The target was a bacterial cupin type-2 domain-containing protein, or possibly one domain of it. The site comprised its N-terminal strand, a largely hydrophobic sheet surface and the surrounding loops.

Target sequence: MRIFTFMRPLYTYKSLAPEVKGRHMEALIVQLEVDPDKEISIHDGEEFIFVLDGIVALEIGDDKFELEPGDSVYYLSTTPHHIAAKKDKATILAVLYEG

Starting minibinder, 94 residues: SEREERIDRLQEQLVAAVREFAAAMRRLQANGLAEEDLNAARAAKAEAKSLLEQLVDADPDNEDIRQLYIDVRAYIAFTGLPPKVQEPQFVEKN

The two are predicted to dock like this:
């Protein structure tokens, strides 16, 4: 029997409840970097973001936010959005609900 | 065996679905958030999640399949967050 192994991308995220089958939420620790291209994301679901370290630049539609450690935000991910570190690096807890 | 053949097929389908998901996400960004690319990403993500559940159900005590489930679920969730899509990589374990 062949078994495939997925090669995890290096050090950019960690799943916090990885073994819970059937879950509708994903809880991740994410290491953000600066994104000068400001590539926009859109996908199904709801996102809750809590800043653990660094400063986060967040755009949701036309609204712009600068988030510091301890700040949080909730948004529908079907709204065009962009999230990155304002400078250097930032760390967030991200909780994604997809239904 | 029949179970082993099913697991082999499910894994091949999973690799294809995850690669399609990544490609659709890259097109979505490149083509100005086109509805067609969003729908393709949705379908591929849903298929990948279904295949992962089927794989675990086919051999619940298989630690390698469980690890595959963990890693791929995290990948498809994470890829919805960052602005840059990372290339999914699978290697065959013998």
């Amino acid at each position: 029997m062949r078994i495939f192994t997925f090669m995890r991308p290096l050090y950019t995220y960690k799943s916090l409840a990885p073994e819970v089958k059937g879950r509708h939420m994903e809880a991740l620790i994410v290491q953000l970097e600066v994104d000068p291209d400001k590539e926009i994301s859109i996908h199904d679901g709801e996102e809750f973001i809590f800043v653990l370290d660094g400063i986060v630049a967040l755009e949701i539609g036309d609204d712009k936010f600068e988030l510091e450690p301890g700040d949080s935000v909730y948004y529908l991910s079907t709204t065009p959005h962009h999230i990155a570190a304002k400078k250097d690096k930032a760390t967030i807890l991200a909780v994604l609900y997809e239904g | 065996s029949e179970r082993e053949e099913r697991i082999d097929r499910l894994q091949e389908q999973l690799v294809a679905a995850v690669r399609e998901f990544a490609a659709a996400m890259r097109r979505l960004q490149a083509n100005g958030l086109a509805e067609e690319d969003l729908n393709a990403a949705r379908a591929a993500k849903a298929e990948a999640k279904s295949l992962l559940e089927q794989l675990v159900d086919a051999d619940p005590d298989n630690e390698d399949i469980r690890q595959l489930y963990i890693d791929v679920r995290a990948y498809i969730a994470f890829t919805g967050l960052p602005p840059k899509v990372q290339e999914p990589q699978f290697v065959e374990k013998n």

The binder met this site with three helices, their loops and a C-terminal strand. All complexes were modeled, and the outcomes were predicted from those models rather than measured.

## Variant 1

Swapping Q to M at position 11, Y to Q at 69 and V to R at 72 lowered predicted affinity. Q11, in the first helix, had hydrogen-bonded to the backbone of target R2 and F4. In the third helix, V72 had rested on target F6, while Y69 made only glancing contact. No reliable pose emerged, and no single swap could be blamed.

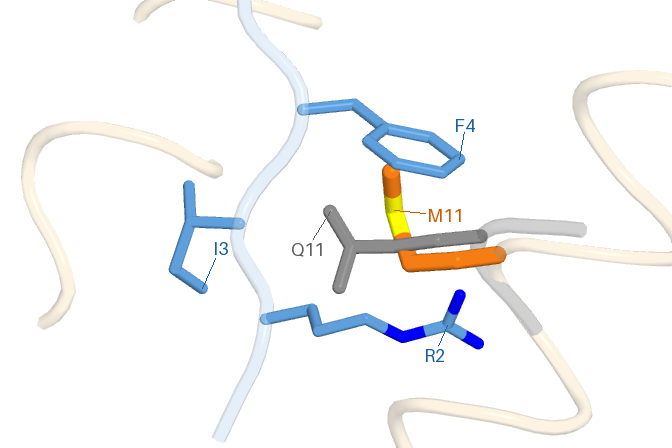
Q to M at position 11, overlaid on the earlier pose, with the old side chain gray, the new one orange and target R2, I3 and F4 blue. In every panel, a dashed line is a polar contact in that particular model; the text counts only contacts that most of the models share.

## Variant 2

Changing R to M at position 73 left the ranking about the same and was not kept. This third-helix arginine had formed a salt bridge with target E26 while lying near target R23. Methionine hardly reached either, so lost attraction and relieved repulsion may have canceled.

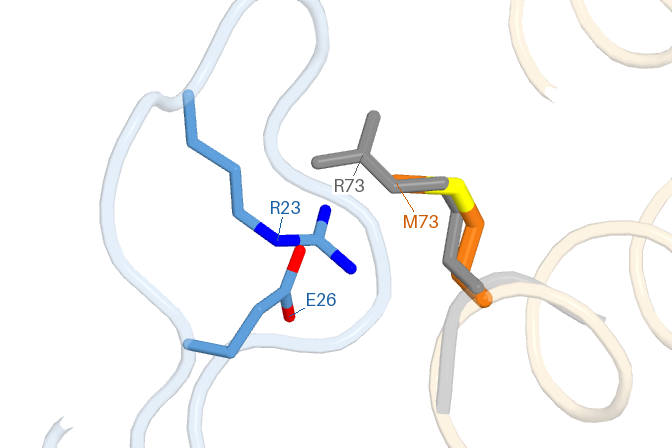
R to M at position 73, beside target R23 and E26.

## Variant 3

The combination of V to L at position 15, L to Q at 81 and F to M at 90 ranked worse. V15 and F90 had lain against target F4 and F6, respectively, and loop residue L81 against target A94 and L96. Polar glutamine may have suited that hydrophobic patch poorly, but the pose was uncertain and the swaps inseparable.

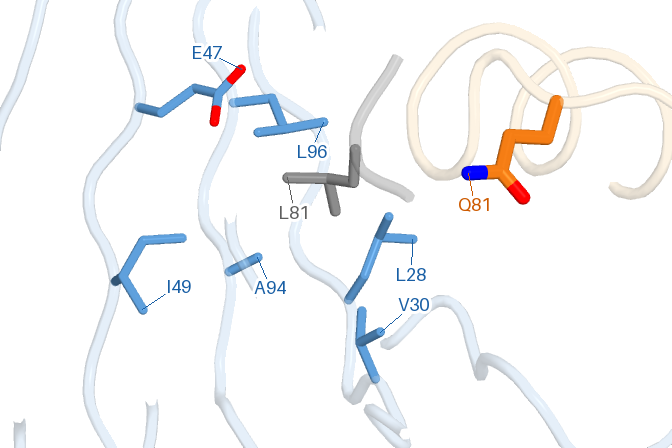
L to Q at position 81, overlaid on the earlier pose near target V30, A94 and L96.

## Variant 4

The calculation favored G to D at position 80, which entered the best design so far. At the end of the third helix, aspartate kept glycine's backbone hydrogen bonds to target S41 and H43 and added packing against H43. That contact apparently outweighed the nearby negative charge of target E98.

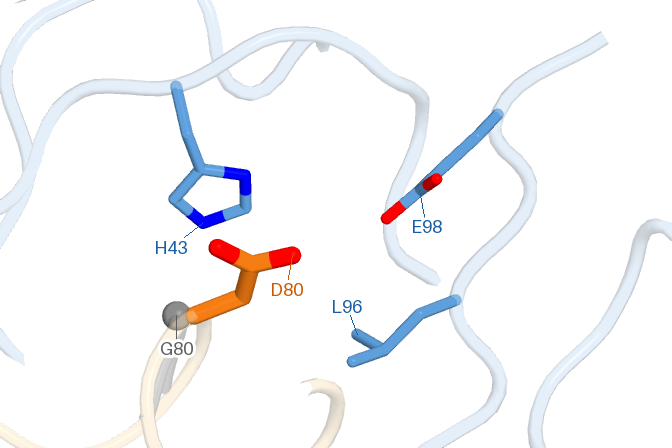
G to D at position 80, with target H43, L96 and E98.

## Variant 5

Predicted affinity was essentially unchanged by Q to N at position 89, and the swap was set aside. Although the pose shifted, the shorter loop residue preserved both the packing and the backbone hydrogen bond with target M7.

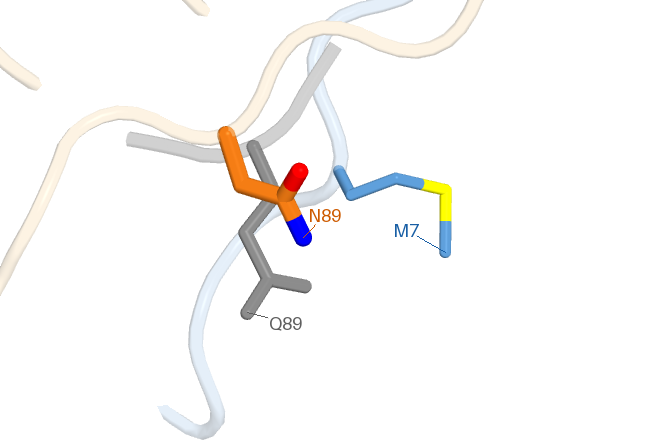
Q to N at position 89, beside target M7.

## Variant 6

Together, Q to E at position 29, L to K at 81 and P to L at 88 ranked far worse. Q29 had only grazed target E39 and I40, whereas L81 had nestled against target V30, A94 and L96, and P88 against target F6. Burying a lysine was plausibly costly, although no dependable pose was available to show this.

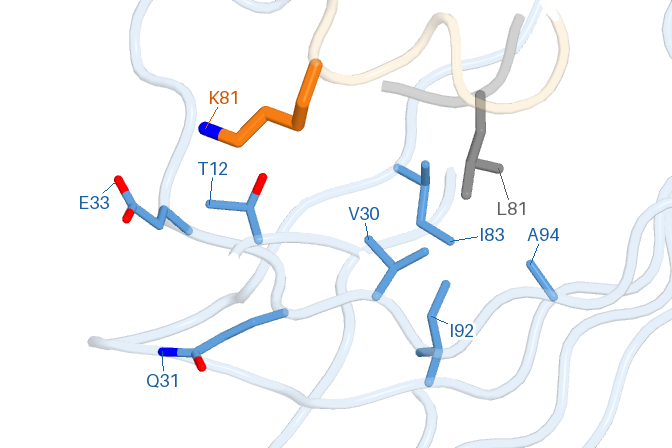
L to K at position 81, overlaid on the earlier pose near target V30, I83 and A94.

## Variant 7

A variant with F to Y at position 78, Q to N at 89 and V to E at 91 far outperformed the best design so far in silico, and all three swaps were carried forward. Y78 retained contact with target Y13 and V30 and added T12, while N89 still met target M7. In the binder's strand, E91 kept its contacts with target T5 and M7 and gained backbone hydrogen bonding to T5. Since N89 alone had been neutral, the gain probably came from the other swaps or the combination.

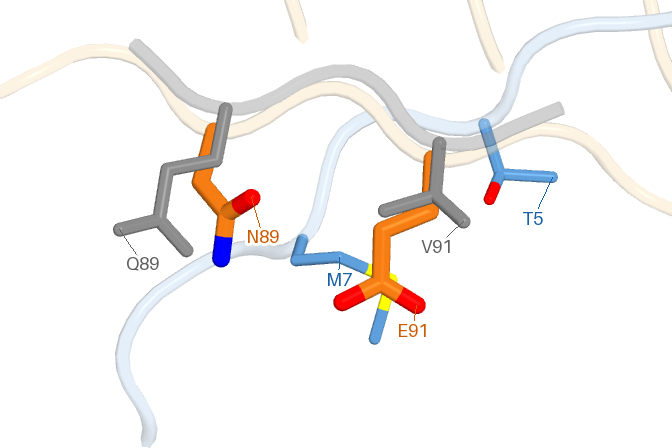
V to E at position 91 and Q to N at 89, with target T5 and M7.

## Variant 8

The predicted effect of L to N at position 38 was negative. Leucine in the second helix had leaned on target I42, whereas asparagine found no lasting partner, suggesting that the hydrophobic contact had been useful.

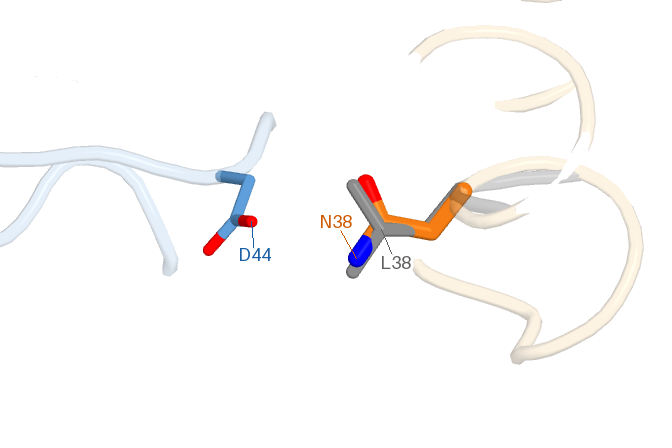
L to N at position 38 near target D44, with the old binder overlaid on the new pose.

## Variant 9

Predicted affinity fell sharply with D to E at position 80. Aspartate had packed against target H43 and bonded to it through its own backbone, but the glutamate variant could not be placed reliably. With charge unchanged, the longer side chain may have fitted poorly.

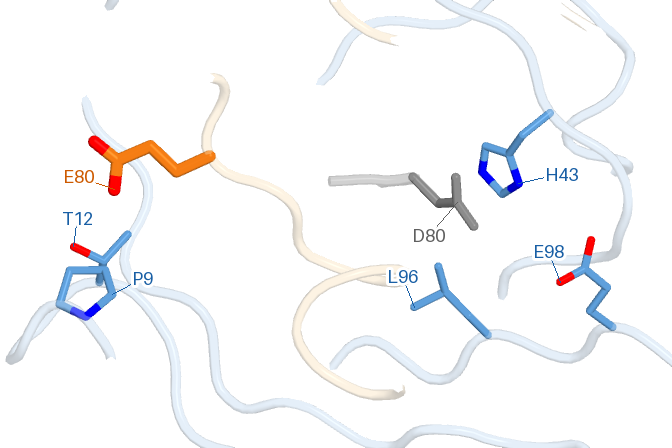
D to E at position 80, overlaid on the earlier pose near target H43, L96 and E98.

## Variant 10

The calculation strongly disfavored L to W at position 68. This third-helix leucine had touched target T5; tryptophan instead met target I3 and F4 and hydrogen-bonded to the F4 backbone. Binder Q11 lost its own hold on F4, so the bulky ring may have displaced a more useful interaction.

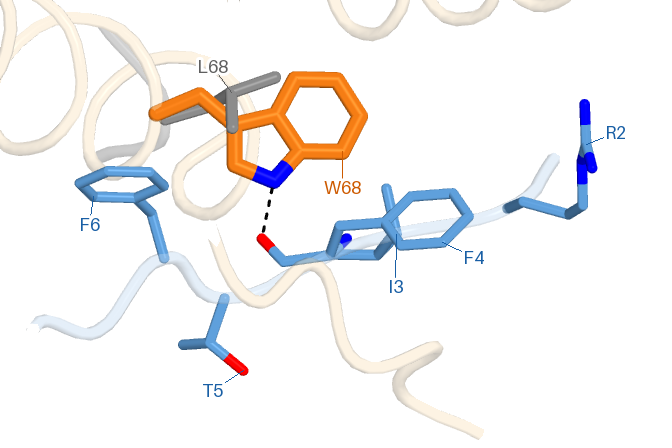
L to W at position 68, along target R2 to F6.

## Variant 11

Swapping V to K at position 15 ranked far worse. Lysine still contacted target F4, but binder D8 and E12, on the same helix, lost their hydrogen bond and salt bridge to target R2. The added positive charge may have disturbed that network.

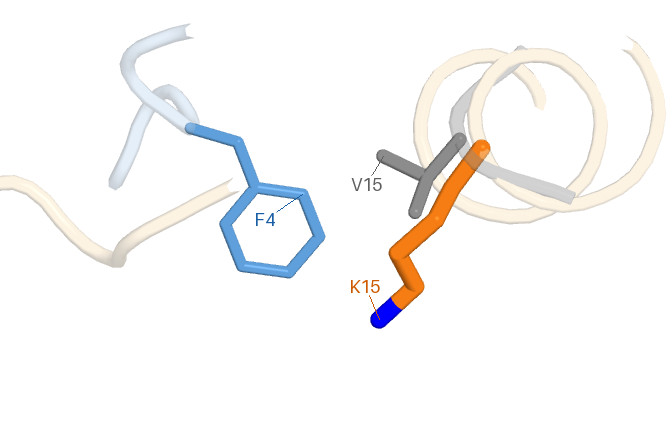
V to K at position 15, beside target F4.

## Variant 12

The predicted effect of K to T at position 84 was strongly negative. This loop lysine had no persistent target contact in the best design so far, and the variant gave no trustworthy pose. The contacts did not explain the loss.

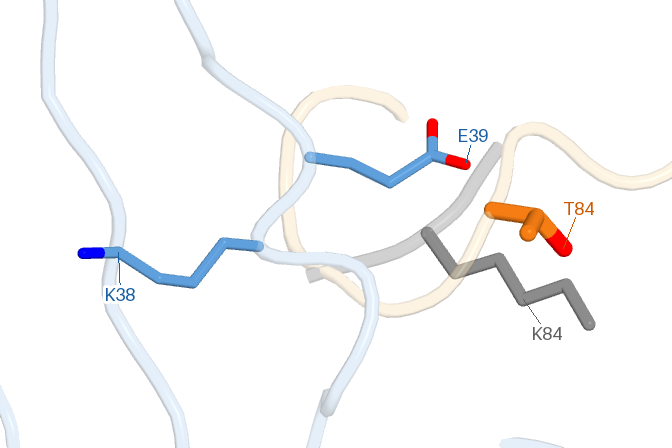
K to T at position 84, near target K38 and E39.

## Variant 13

Combining Q to Y at position 29, A to I at 77 and F to Y at 90 gave much lower predicted affinity. Q29 had contacted target E39, A77 target E26 and L96, and F90 target F6. Every swap added bulk, making crowding a possible cause, but the pose remained unresolved.

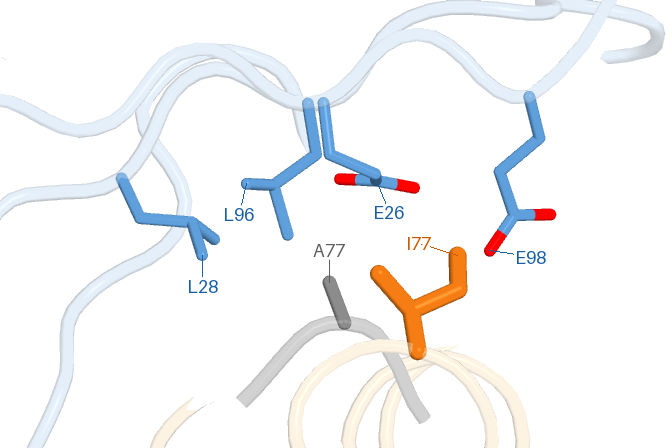
A to I at position 77, with target E26, L28, L96 and E98.

## Variant 14

Changing E to P at position 92 greatly underperformed in silico. Proline stayed against target R2 and F4 but lost glutamate's salt bridge to R2, and binder D8 and E12 also lost their bonds to that arginine. Proline's constrained backbone may additionally have strained the strand.

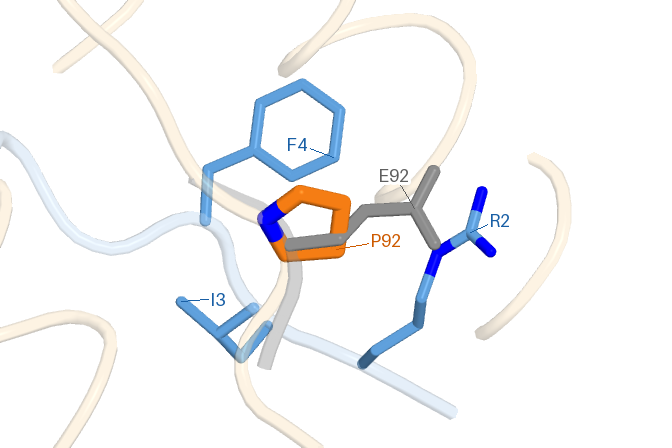
E to P at position 92, with target R2, I3 and F4.

## Variant 15

A variant carrying L to P at position 28, L to F at 38 and A to D at 77 ranked far worse. Position 28 lost its marginal contacts, and F38 met target H43 and D44 instead of I42. D77 gained a salt bridge to target R23 but sat against the like-charged target E26. Either that repulsion or a proline in the first helix could have contributed.

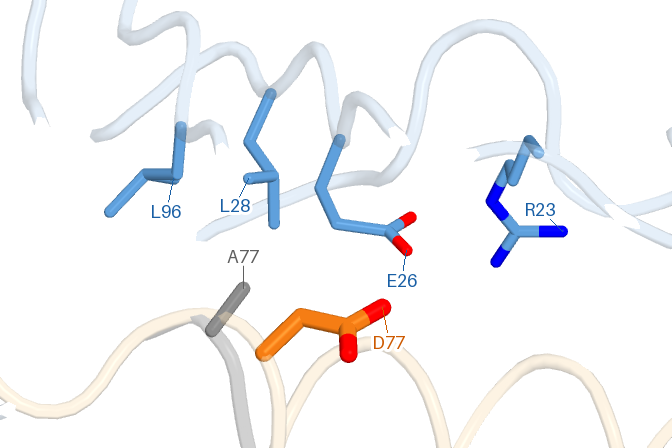
A to D at position 77, with target R23, E26, L28 and L96.

## Variant 16

Predicted affinity rose with P to T at position 82, which joined the best design so far. Proline had rested on target S41, whereas threonine only brushed target L32, S41 and I83. However, the backbones of binder D80 and L81 gained hydrogen bonds to target S41, and binder Q29 bonded to the backbone of target I40. The benefit was probably indirect, with a freer loop settling more closely.

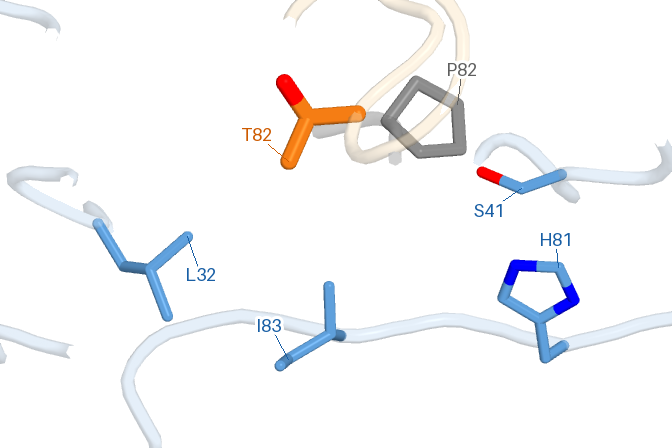
P to T at position 82, with target L32, S41, H81 and I83.

## Variant 17

The swap of R to L at position 42 was disfavored by the calculation. Arginine in the second helix had formed a salt bridge with target D44, which leucine scarcely reached. Losing that charge pair was the likely cost.

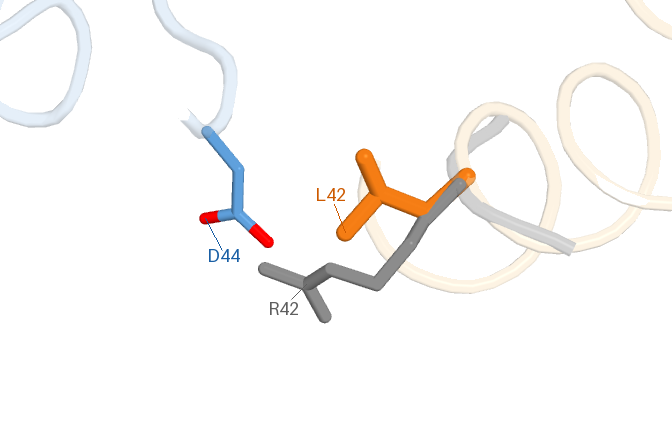
R to L at position 42, beside target D44.

## Variant 18

Reverting Y to F at position 78 ranked about the same, so tyrosine stayed. Both rings contacted target T12, Y13 and V30, suggesting that the hydroxyl mattered little. This pointed toward E91 as a source of the gain in variant 7, although that swap was never tested alone.

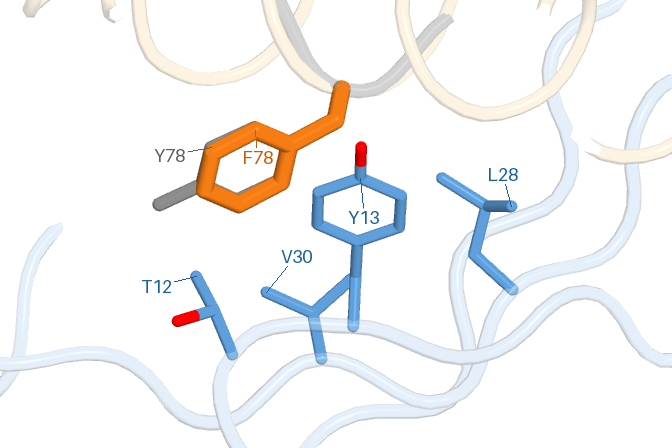
Y to F at position 78, with target T12, Y13, L28 and V30.

## What the predictions favored

The best design overall was variant 16, which ranked far better than the start and carried the new residues Y78, D80, T82, N89 and E91.

Final sequence: SEREERIDRLQEQLVAAVREFAAAMRRLQANGLAEEDLNAARAAKAEAKSLLEQLVDADPDNEDIRQLYIDVRAYIAYTDLTPKVQEPNFEEKN

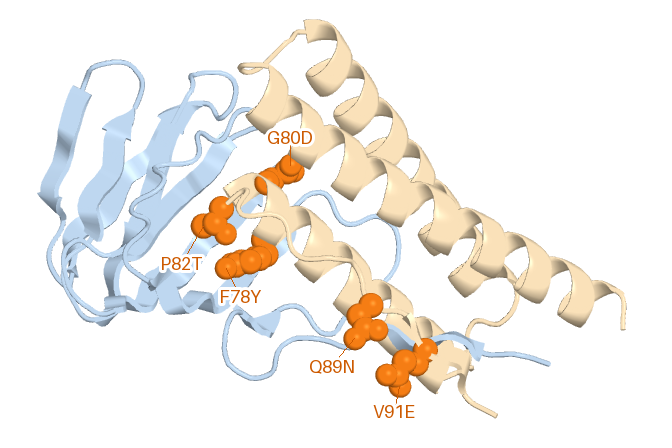
The final complex, with the target pale blue, the binder pale orange and side chains that differ from the start as orange spheres.

The predictions favored a binder that enclosed the target's N-terminal strand. Binder positions 89, 91 and 93 paired with its backbone, with either amide acceptable at 89 and glutamate possibly helpful at 91. Binder D8, Q11, E12 and E92 supplied polar partners for target R2, while hydrophobic V15, V72 and F90 covered target F4 and F6.

Over the sheet and loops, the favored binder had an aromatic ring at 78, aspartate at 80, threonine rather than proline at 82, leucine at 38 and arginine at 42. Small A77 and hydrophobic L81 also seemed worth keeping, though they were changed only in combinations. The calculations argued against lysine at 15, tryptophan at 68, glutamate at 80, proline at 92 and, for unclear reasons, threonine at 84.